The target is a SpoIIAA-like protein from Pontibacter: MELFKSDTCTVDYVEDRLMVQYNRTMQAEEFREGLLEAFRFAMKHHVKQWLFDLRNIGKLSEEEETWLQVQLFPQIMMHLGTGNHVALVVDENCYHDMIKESGLLGLKSYNSFIIINTFCDIQDAINWLDHRQSECA

The starting binder is a nanobody, numbered sequentially along its chain: QWQLVESGGGLVQAGGSLRLSCTASGFTFSDYQFGWYRQTAGNEREWVAFIIRSGTTYYADSVKGRFTISRDNAKNTVYLQMNSLKPEDTAVYYCAAVKRALFGEYHWGQGTPVTVSS

The predicted pose of the binder on its target:
């Protein structure tokens, strides 16, 4: 089910998760517009799984990461509580660069509210999200 | 050995102003992003303000328009100018440093207490 589409961003709801794809680099307002639509849907339907397909832009910029950390993710924690999962799928070169800069632990973040993991293969990200339900049982 | 040292806290009456400073050492200051957080007894730390390497700033809604974060790379110092202070702003204020907002290990100072009396 398509929730949002622009020149730079598509947002779909598929198999109880939000799928956000960016197809080129963009301005801050373009980055945020689709995510705010996705968040409104997540609040209404209690969706706690996100996949960001960033392969066509490489990875999130510093400004994009910061906005997520200080603006969007606190709203997710406030309105949806614990058990939120975010898979980031980056291009292969960016994946290896992130490991060189920060090690394997620099690909992850963990707290009881939002769990973040980074992948360079979209099927690995989907498999990771699928296993979250069995761990919560 | 990296270190963050906050200063400038104290007692102030409602409507007053304070300027907090956070001086950093032991790492390349210009490579880091900085934030201010605050904590009251028995509660989780609350984000207040954040500044990235380019100088772009972010504020929590509760302080927007009253607080200003800034950085001086030459002095290895981050500032929080707090104006129009309210009793609800009473907390211990912590400076934090991180390379990447979503993933990195946050480095924390020891905190500087701020008390706003009515």
């Amino acid at each position: 089910m398509e929730l949002f589409k622009s020149d730079t961003c598509t947002v779909d709801y598929v198999e109880d998760r939000l799928m956000v794809q960016y197809n080129r680099t963009m301005q801050a307002e373009e980055f945020r517009e689709g995510l705010l639509e996705a968040f409104r849907f997540a609040m209404k339907h209690h969706v706690k799984q996100w996949l960001f397909d960033l392969r066509n832009i490489g990875k999130l910029s510093e400004e994009e990461e910061t906005w997520l950390q200080v603006q969007l993710f606190p709203q997710i924690m406030m309105h949806l509580g614990t058990g939120n999962h975010v898979a980031l799928v980056v291009d292969e070169n960016c994946y290896h660069d992130m490991i060189k800069e920060s090690g394997l632990l620099g690909l992850k973040s963990y707290n009881s509210f939002i769990i973040i993991n980074t992948f360079c293969d979209i099927q690995d990200a989907i498999n990771w999200l699928d296993h979250r339900q069995s761990e919560c049982a | 050995q990296w270190q963050l040292v906050e200063s400038g806290g104290g007692l102030v009456q409602a409507g007053g102003s304070l300027r907090l400073s956070c001086t950093a050492s032991g790492f390349t200051f210009s490579d880091y992003q900085f934030g201010w957080y605050r904590q009251t007894a028995g509660n989780e730390r609350e984000w207040v303000a954040f500044i990235i390497r380019s100088g772009t700033t972010y504020y929590a809604d509760s302080v927007k328009g009253r607080f200003t974060i800034s950085r001086d790379n030459a002095k290895n110092t981050v500032y929080l100018q707090m104006n129009s202070l309210k009793p609800e702003d009473t907390a211990v204020y912590y400076c934090a440093a991180v390379k990447r907002a979503l993933f990195g290990e946050y480095h924390w100072g020891q905190g500087t207490p701020v008390t706003v009396s009515s």

Every structure and outcome here is computed, and no binding has been measured.

The first candidate combines I52T, A101P and F103Y, and it ranks lower than the starting design, which remains the baseline. In that baseline, the binder's Ile52 in CDR2 rests against target Glu62, Glu63 and Thr66. In CDR3, Ala101 meets target Thr66 and Gln69, while Phe103 nestles among target Leu88, Gly106, Leu107, Lys108 and Ile116. Adding hydroxyls at nonpolar positions may be costly, but the candidate has no reliable pose to confirm this.

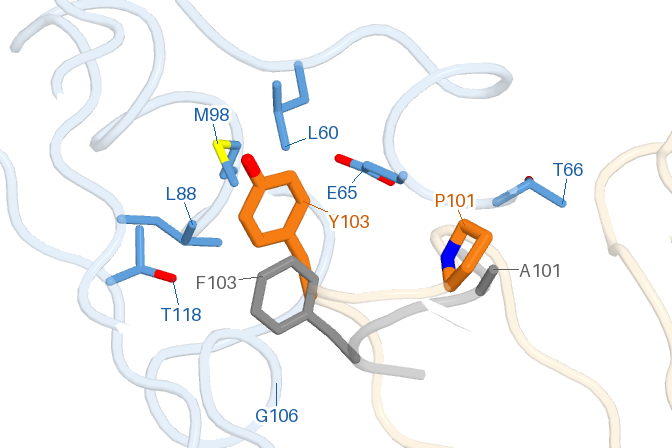
F103Y and A101P near target Glu65, Thr66, Leu88 and Met98, with old side chains gray, new ones orange and target residues blue. Here and below, any dashes link polar atoms that lie close in one sampled model; a bond that most other predictions lack is treated as absent in the text.

With I52T, Y58F and A101G, the binder underperforms badly in silico. Its Tyr58 in CDR2 normally lies against target Thr66 and Val70, and phenylalanine keeps that ring. Glycine may loosen CDR3, and threonine offers less nonpolar surface than isoleucine, but the new contacts are uncertain and the effects cannot be separated.

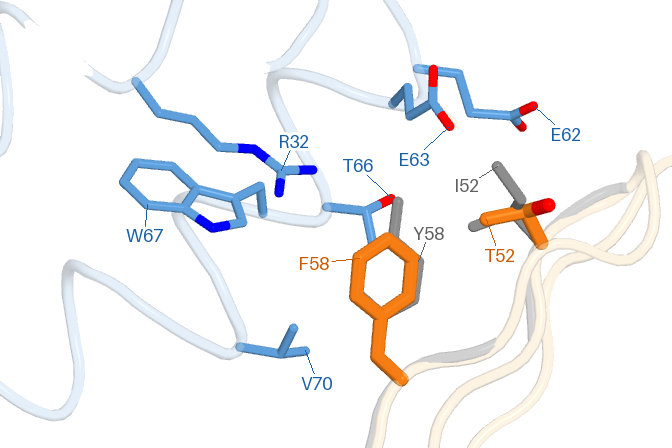
Y58F and I52T laid onto the baseline pose, beside target Glu62, Glu63, Thr66 and Trp67.

I52M alone gives a poorer predicted binder, with no dependable placement on the target. Methionine is still hydrophobic, so the target helix around Glu62, Glu63 and Thr66 seems to prefer isoleucine's compact, branched shape to a longer, flexible chain.

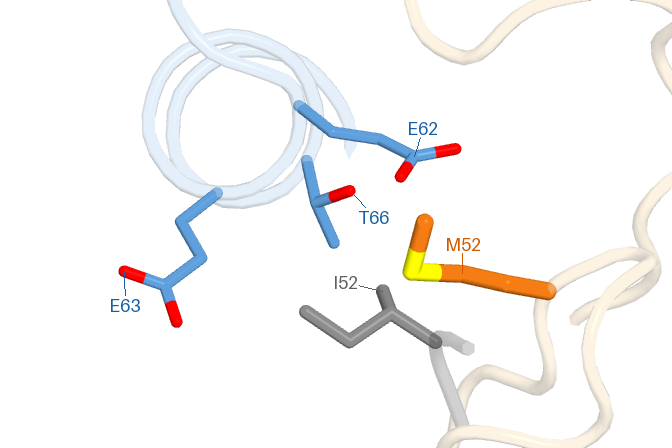
I52M beside target Glu62, Glu63 and Thr66.

Together, F50Y, L102G and F103L are predicted to destabilize the complex severely. The baseline's Phe50 in CDR2 touches target Thr66 and Val70, and its Leu102 in CDR3 fits against target Glu65, Leu68, Gln69 and Phe73. Removing that leucine side chain while shrinking its neighbor plausibly sacrifices much hydrophobic burial, although no clear pose emerges to show it.

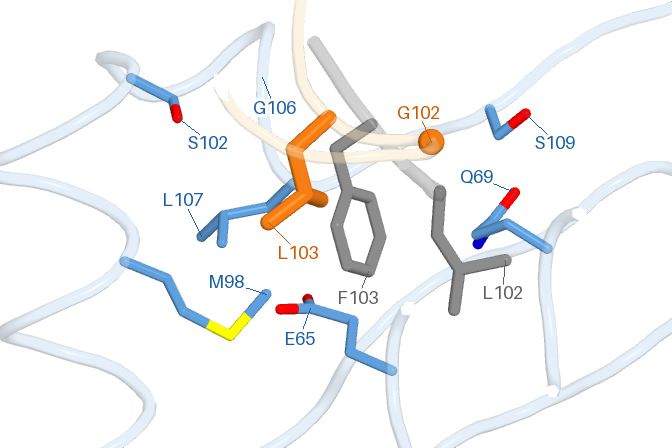
F103L and L102G with target Glu65, Gln69, Met98 and Leu107.

On its own, A101P ranks about level with the baseline and is not kept. Proline meets target Thr66 and Gln69 just as alanine does. Elsewhere, binder Phe103 picks up target Met98, while binder Gln33 loses its hydrogen bond to target Thr66. Since proline is tolerated, the first candidate's decline more likely involves its other changes.

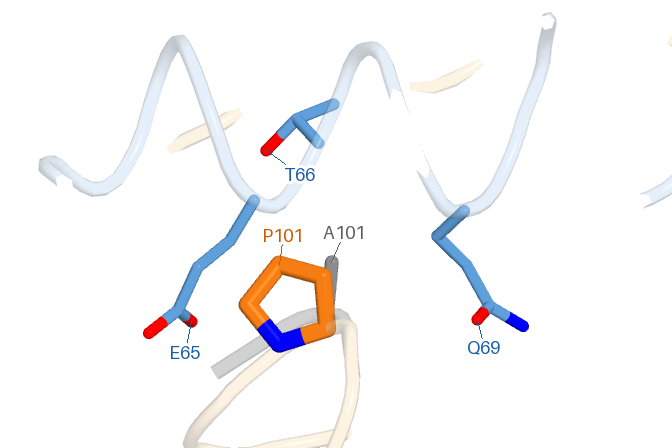
A101P next to target Glu65, Thr66 and Gln69.

The candidate carrying Q33A, Y58N and L102I ranks far lower. The binder's Gln33 in CDR1 hydrogen-bonds to target Glu62 and Thr66, which an alanine side chain cannot do. The other changes remove an aromatic ring and shift a branch point where the binder meets the target helix. With the pose unresolved, any of them could be responsible.

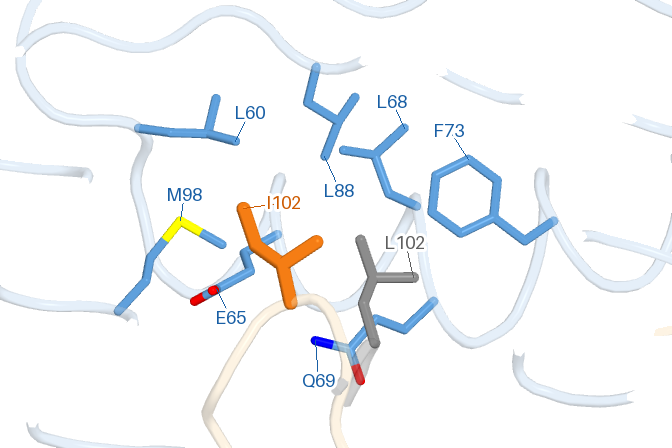
L102I among target Glu65, Leu68, Gln69 and Phe73.

Combining I52V, R53Y and Y58F yields a much poorer predicted binder. In the baseline, Arg53 of CDR2 leans on target Glu62 and forms a salt bridge with it. Tyrosine lacks the necessary charge, and valine trims the packing surface next door. Both are plausible costs, though the model cannot place this candidate reliably.

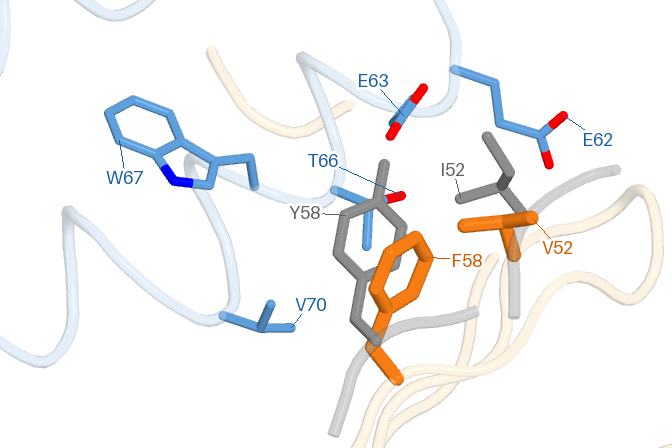
Y58F and I52V with target Glu62, Glu63, Thr66, Trp67 and Val70.

L102Y by itself underperforms in silico. The binder's leucine sits against target Leu68 and Phe73, in a space that may not suit a larger ring with a polar tip. Where the tyrosine would settle is unclear.

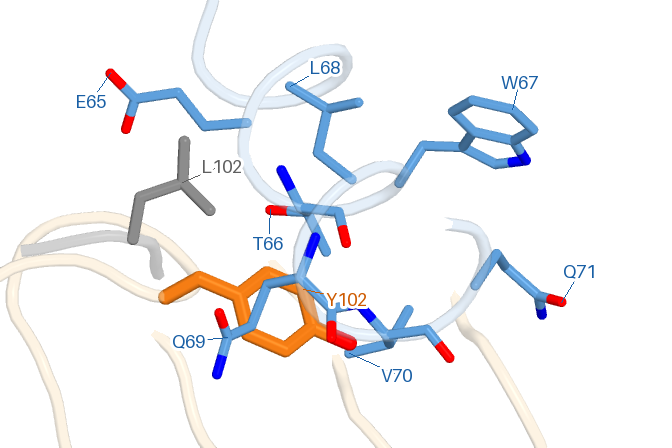
L102Y superimposed on the baseline pose, near target Glu65, Leu68 and Gln69.

After the single change R53H, the modelled interface deteriorates sharply, leaving no trustworthy pose. Histidine is shorter than arginine and mostly uncharged at neutral pH, which suggests that the salt bridge to target Glu62 is an important anchor.

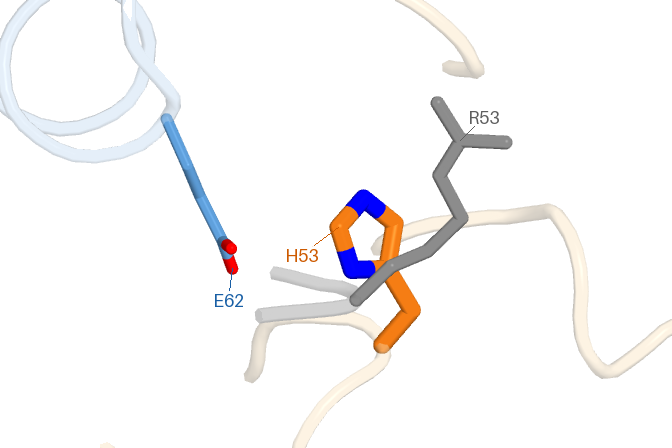
R53H beside target Glu62.

A candidate with Q33R, F103Q and Y106S ranks lower. The binder's Tyr106 in CDR3 only grazes target Gln69, whereas its Phe103 occupies a largely hydrophobic patch that glutamine should suit poorly. Arginine may also disrupt the hydrogen bonds made by binder Gln33. Without a firm pose, the cause stays open.

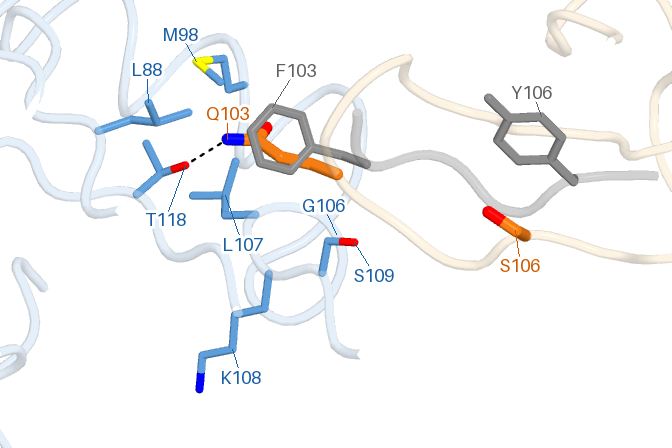
F103Q and Y106S with target Leu88, Met98, Gly106 and Leu107.

I52Y is predicted to destabilize the complex greatly. Its contacts cannot be assigned, but a bulky ring probably crowds target Glu62, Glu63 and Thr66, consistent with the shape preference suggested by methionine.

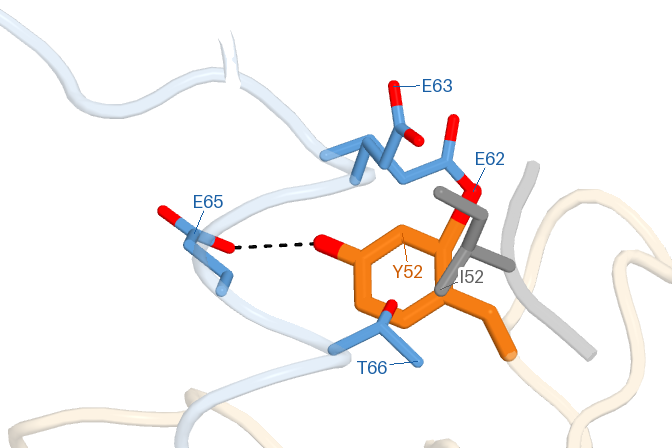
I52Y near target Glu62, Glu63, Glu65 and Thr66.

F50N outperforms the starting design in silico and becomes the baseline. Where phenylalanine presses on target Thr66 and Val70, asparagine hardly reaches them. The gains lie elsewhere: binder Arg53 adds a backbone hydrogen bond with target Glu62, binder Ala101 reaches target Glu65, and binder Phe103 meets target Met98. A smaller residue here may let the surrounding loops seat more closely.

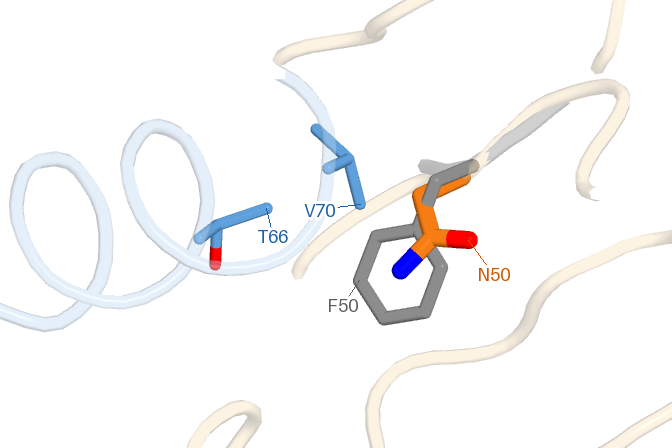
F50N opposite target Thr66 and Val70.

Made on this new baseline, I52D ranks far lower and has no convincing pose. It replaces a hydrophobic contact with a negative charge beside target Glu62 and Glu63, so repulsion and lost packing are both likely.

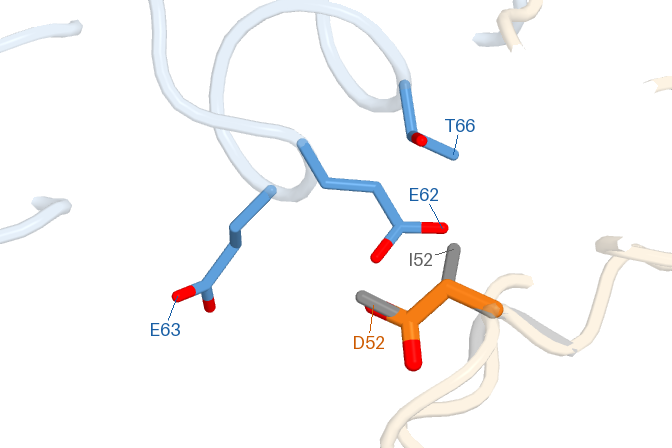
I52D laid onto the baseline pose, alongside target Glu62, Glu63 and Thr66.

N50D, R53K and L102K together make a far poorer predicted binder. In the current baseline, binder Leu102 also touches target Ile116 and makes a backbone hydrogen bond with target Ser109. Lysine there would bring charge into mostly nonpolar surroundings. At binder position 53, lysine keeps the charge but not arginine's geometry, and Asp50 adds an acid facing an acidic target helix. The pose is too uncertain to distinguish these explanations.

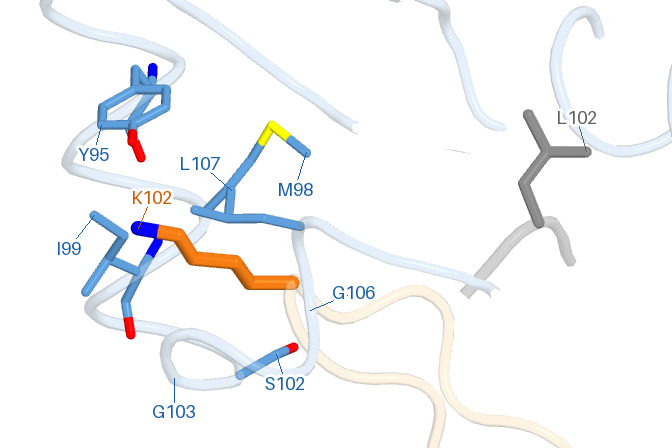
L102K overlaid on the baseline pose, with target Met98, Ser102, Gly106 and Leu107.

With Q33L, Y58F and A101P, the modelled interface improves, and all three join F50N in the baseline. Binder Leu33 trades glutamine's hydrogen bonds for packing against target Glu62. Binder Phe58 gives up tyrosine's hydrogen bond to the target Glu63 backbone, but lies against target Glu63 and Trp67 as well as Thr66. Pro101 keeps alanine's contacts and may stiffen CDR3. Meanwhile, binder Arg100 exchanges its salt bridge with target Glu65 for a hydrogen bond to the target Gly106 backbone.

Added packing appears to outweigh the lost polar contacts, though no single change can take the credit. Y58F also occurs in earlier candidates that rank far lower, so its companions there are the likelier cause.

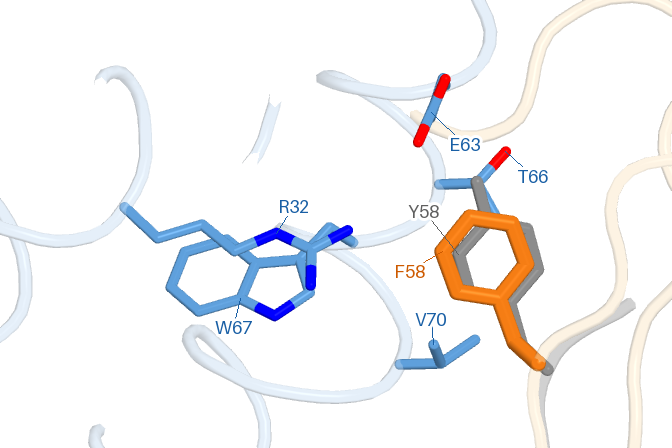
Y58F among target Arg32, Glu63, Thr66, Trp67 and Val70.

The combination of I52A, L102K and F103M underperforms heavily in silico and is dropped. Alanine offers little to pack against the target helix, lysine again brings charge toward target Leu68 and Phe73, and methionine removes the ring lying against target Leu88, Met98 and Ile116. These remain inferences, as the candidate cannot be placed with confidence.

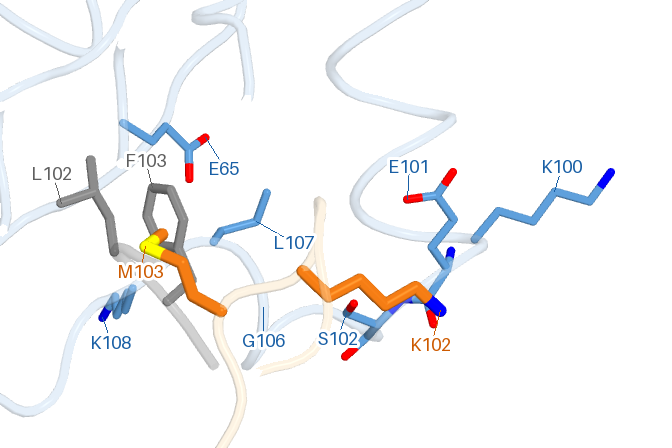
F103M and L102K laid onto the baseline pose, near target Glu65, Gly106, Leu107 and Lys108.

The best design overall carries Q33L, F50N, Y58F and A101P. It ranks far higher than the start, and its predicted interface is moderately confident.

Its sequence is: QWQLVESGGGLVQAGGSLRLSCTASGFTFSDYLFGWYRQTAGNEREWVANIIRSGTTFYADSVKGRFTISRDNAKNTVYLQMNSLKPEDTAVYYCAAVKRPLFGEYHWGQGTPVTVSS

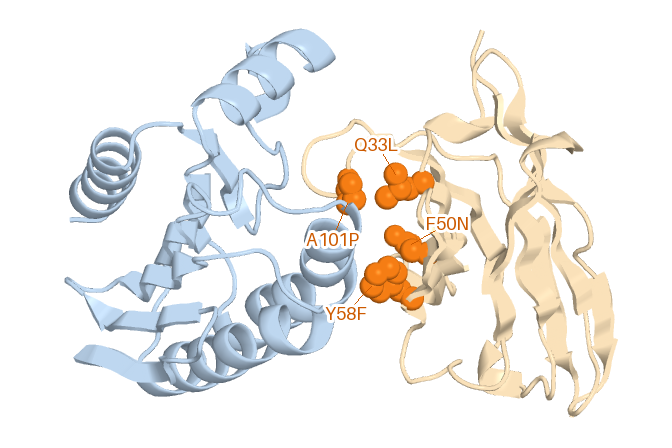
The whole final complex, with the target pale blue, the binder pale orange and side chains that differ from the start as orange spheres.

Against this target, the predictions favor a binder that grips both an acidic helix and the hydrophobic patch beside it. At the helix, the clearest preferences are a compact, branched Ile52 against target Glu62, Glu63 and Thr66, and a long, positive Arg53 paired with target Glu62. At the patch, they favor an aliphatic Leu102 against target Leu68 and Phe73, and an aromatic Phe103 against target Leu88, Met98 and Ile116, although Phe103 is only ever changed alongside other residues.

Around these anchors, the models prefer the smaller asparagine to phenylalanine at binder position 50, and favor nonpolar Leu33, Phe58 and Pro101 as a set. They argue against flexible, bulky or acidic replacements at binder position 52, against giving up arginine at 53, and against tyrosine at 102. More tentatively, they discourage smaller, polar or charged side chains at 102 and 103.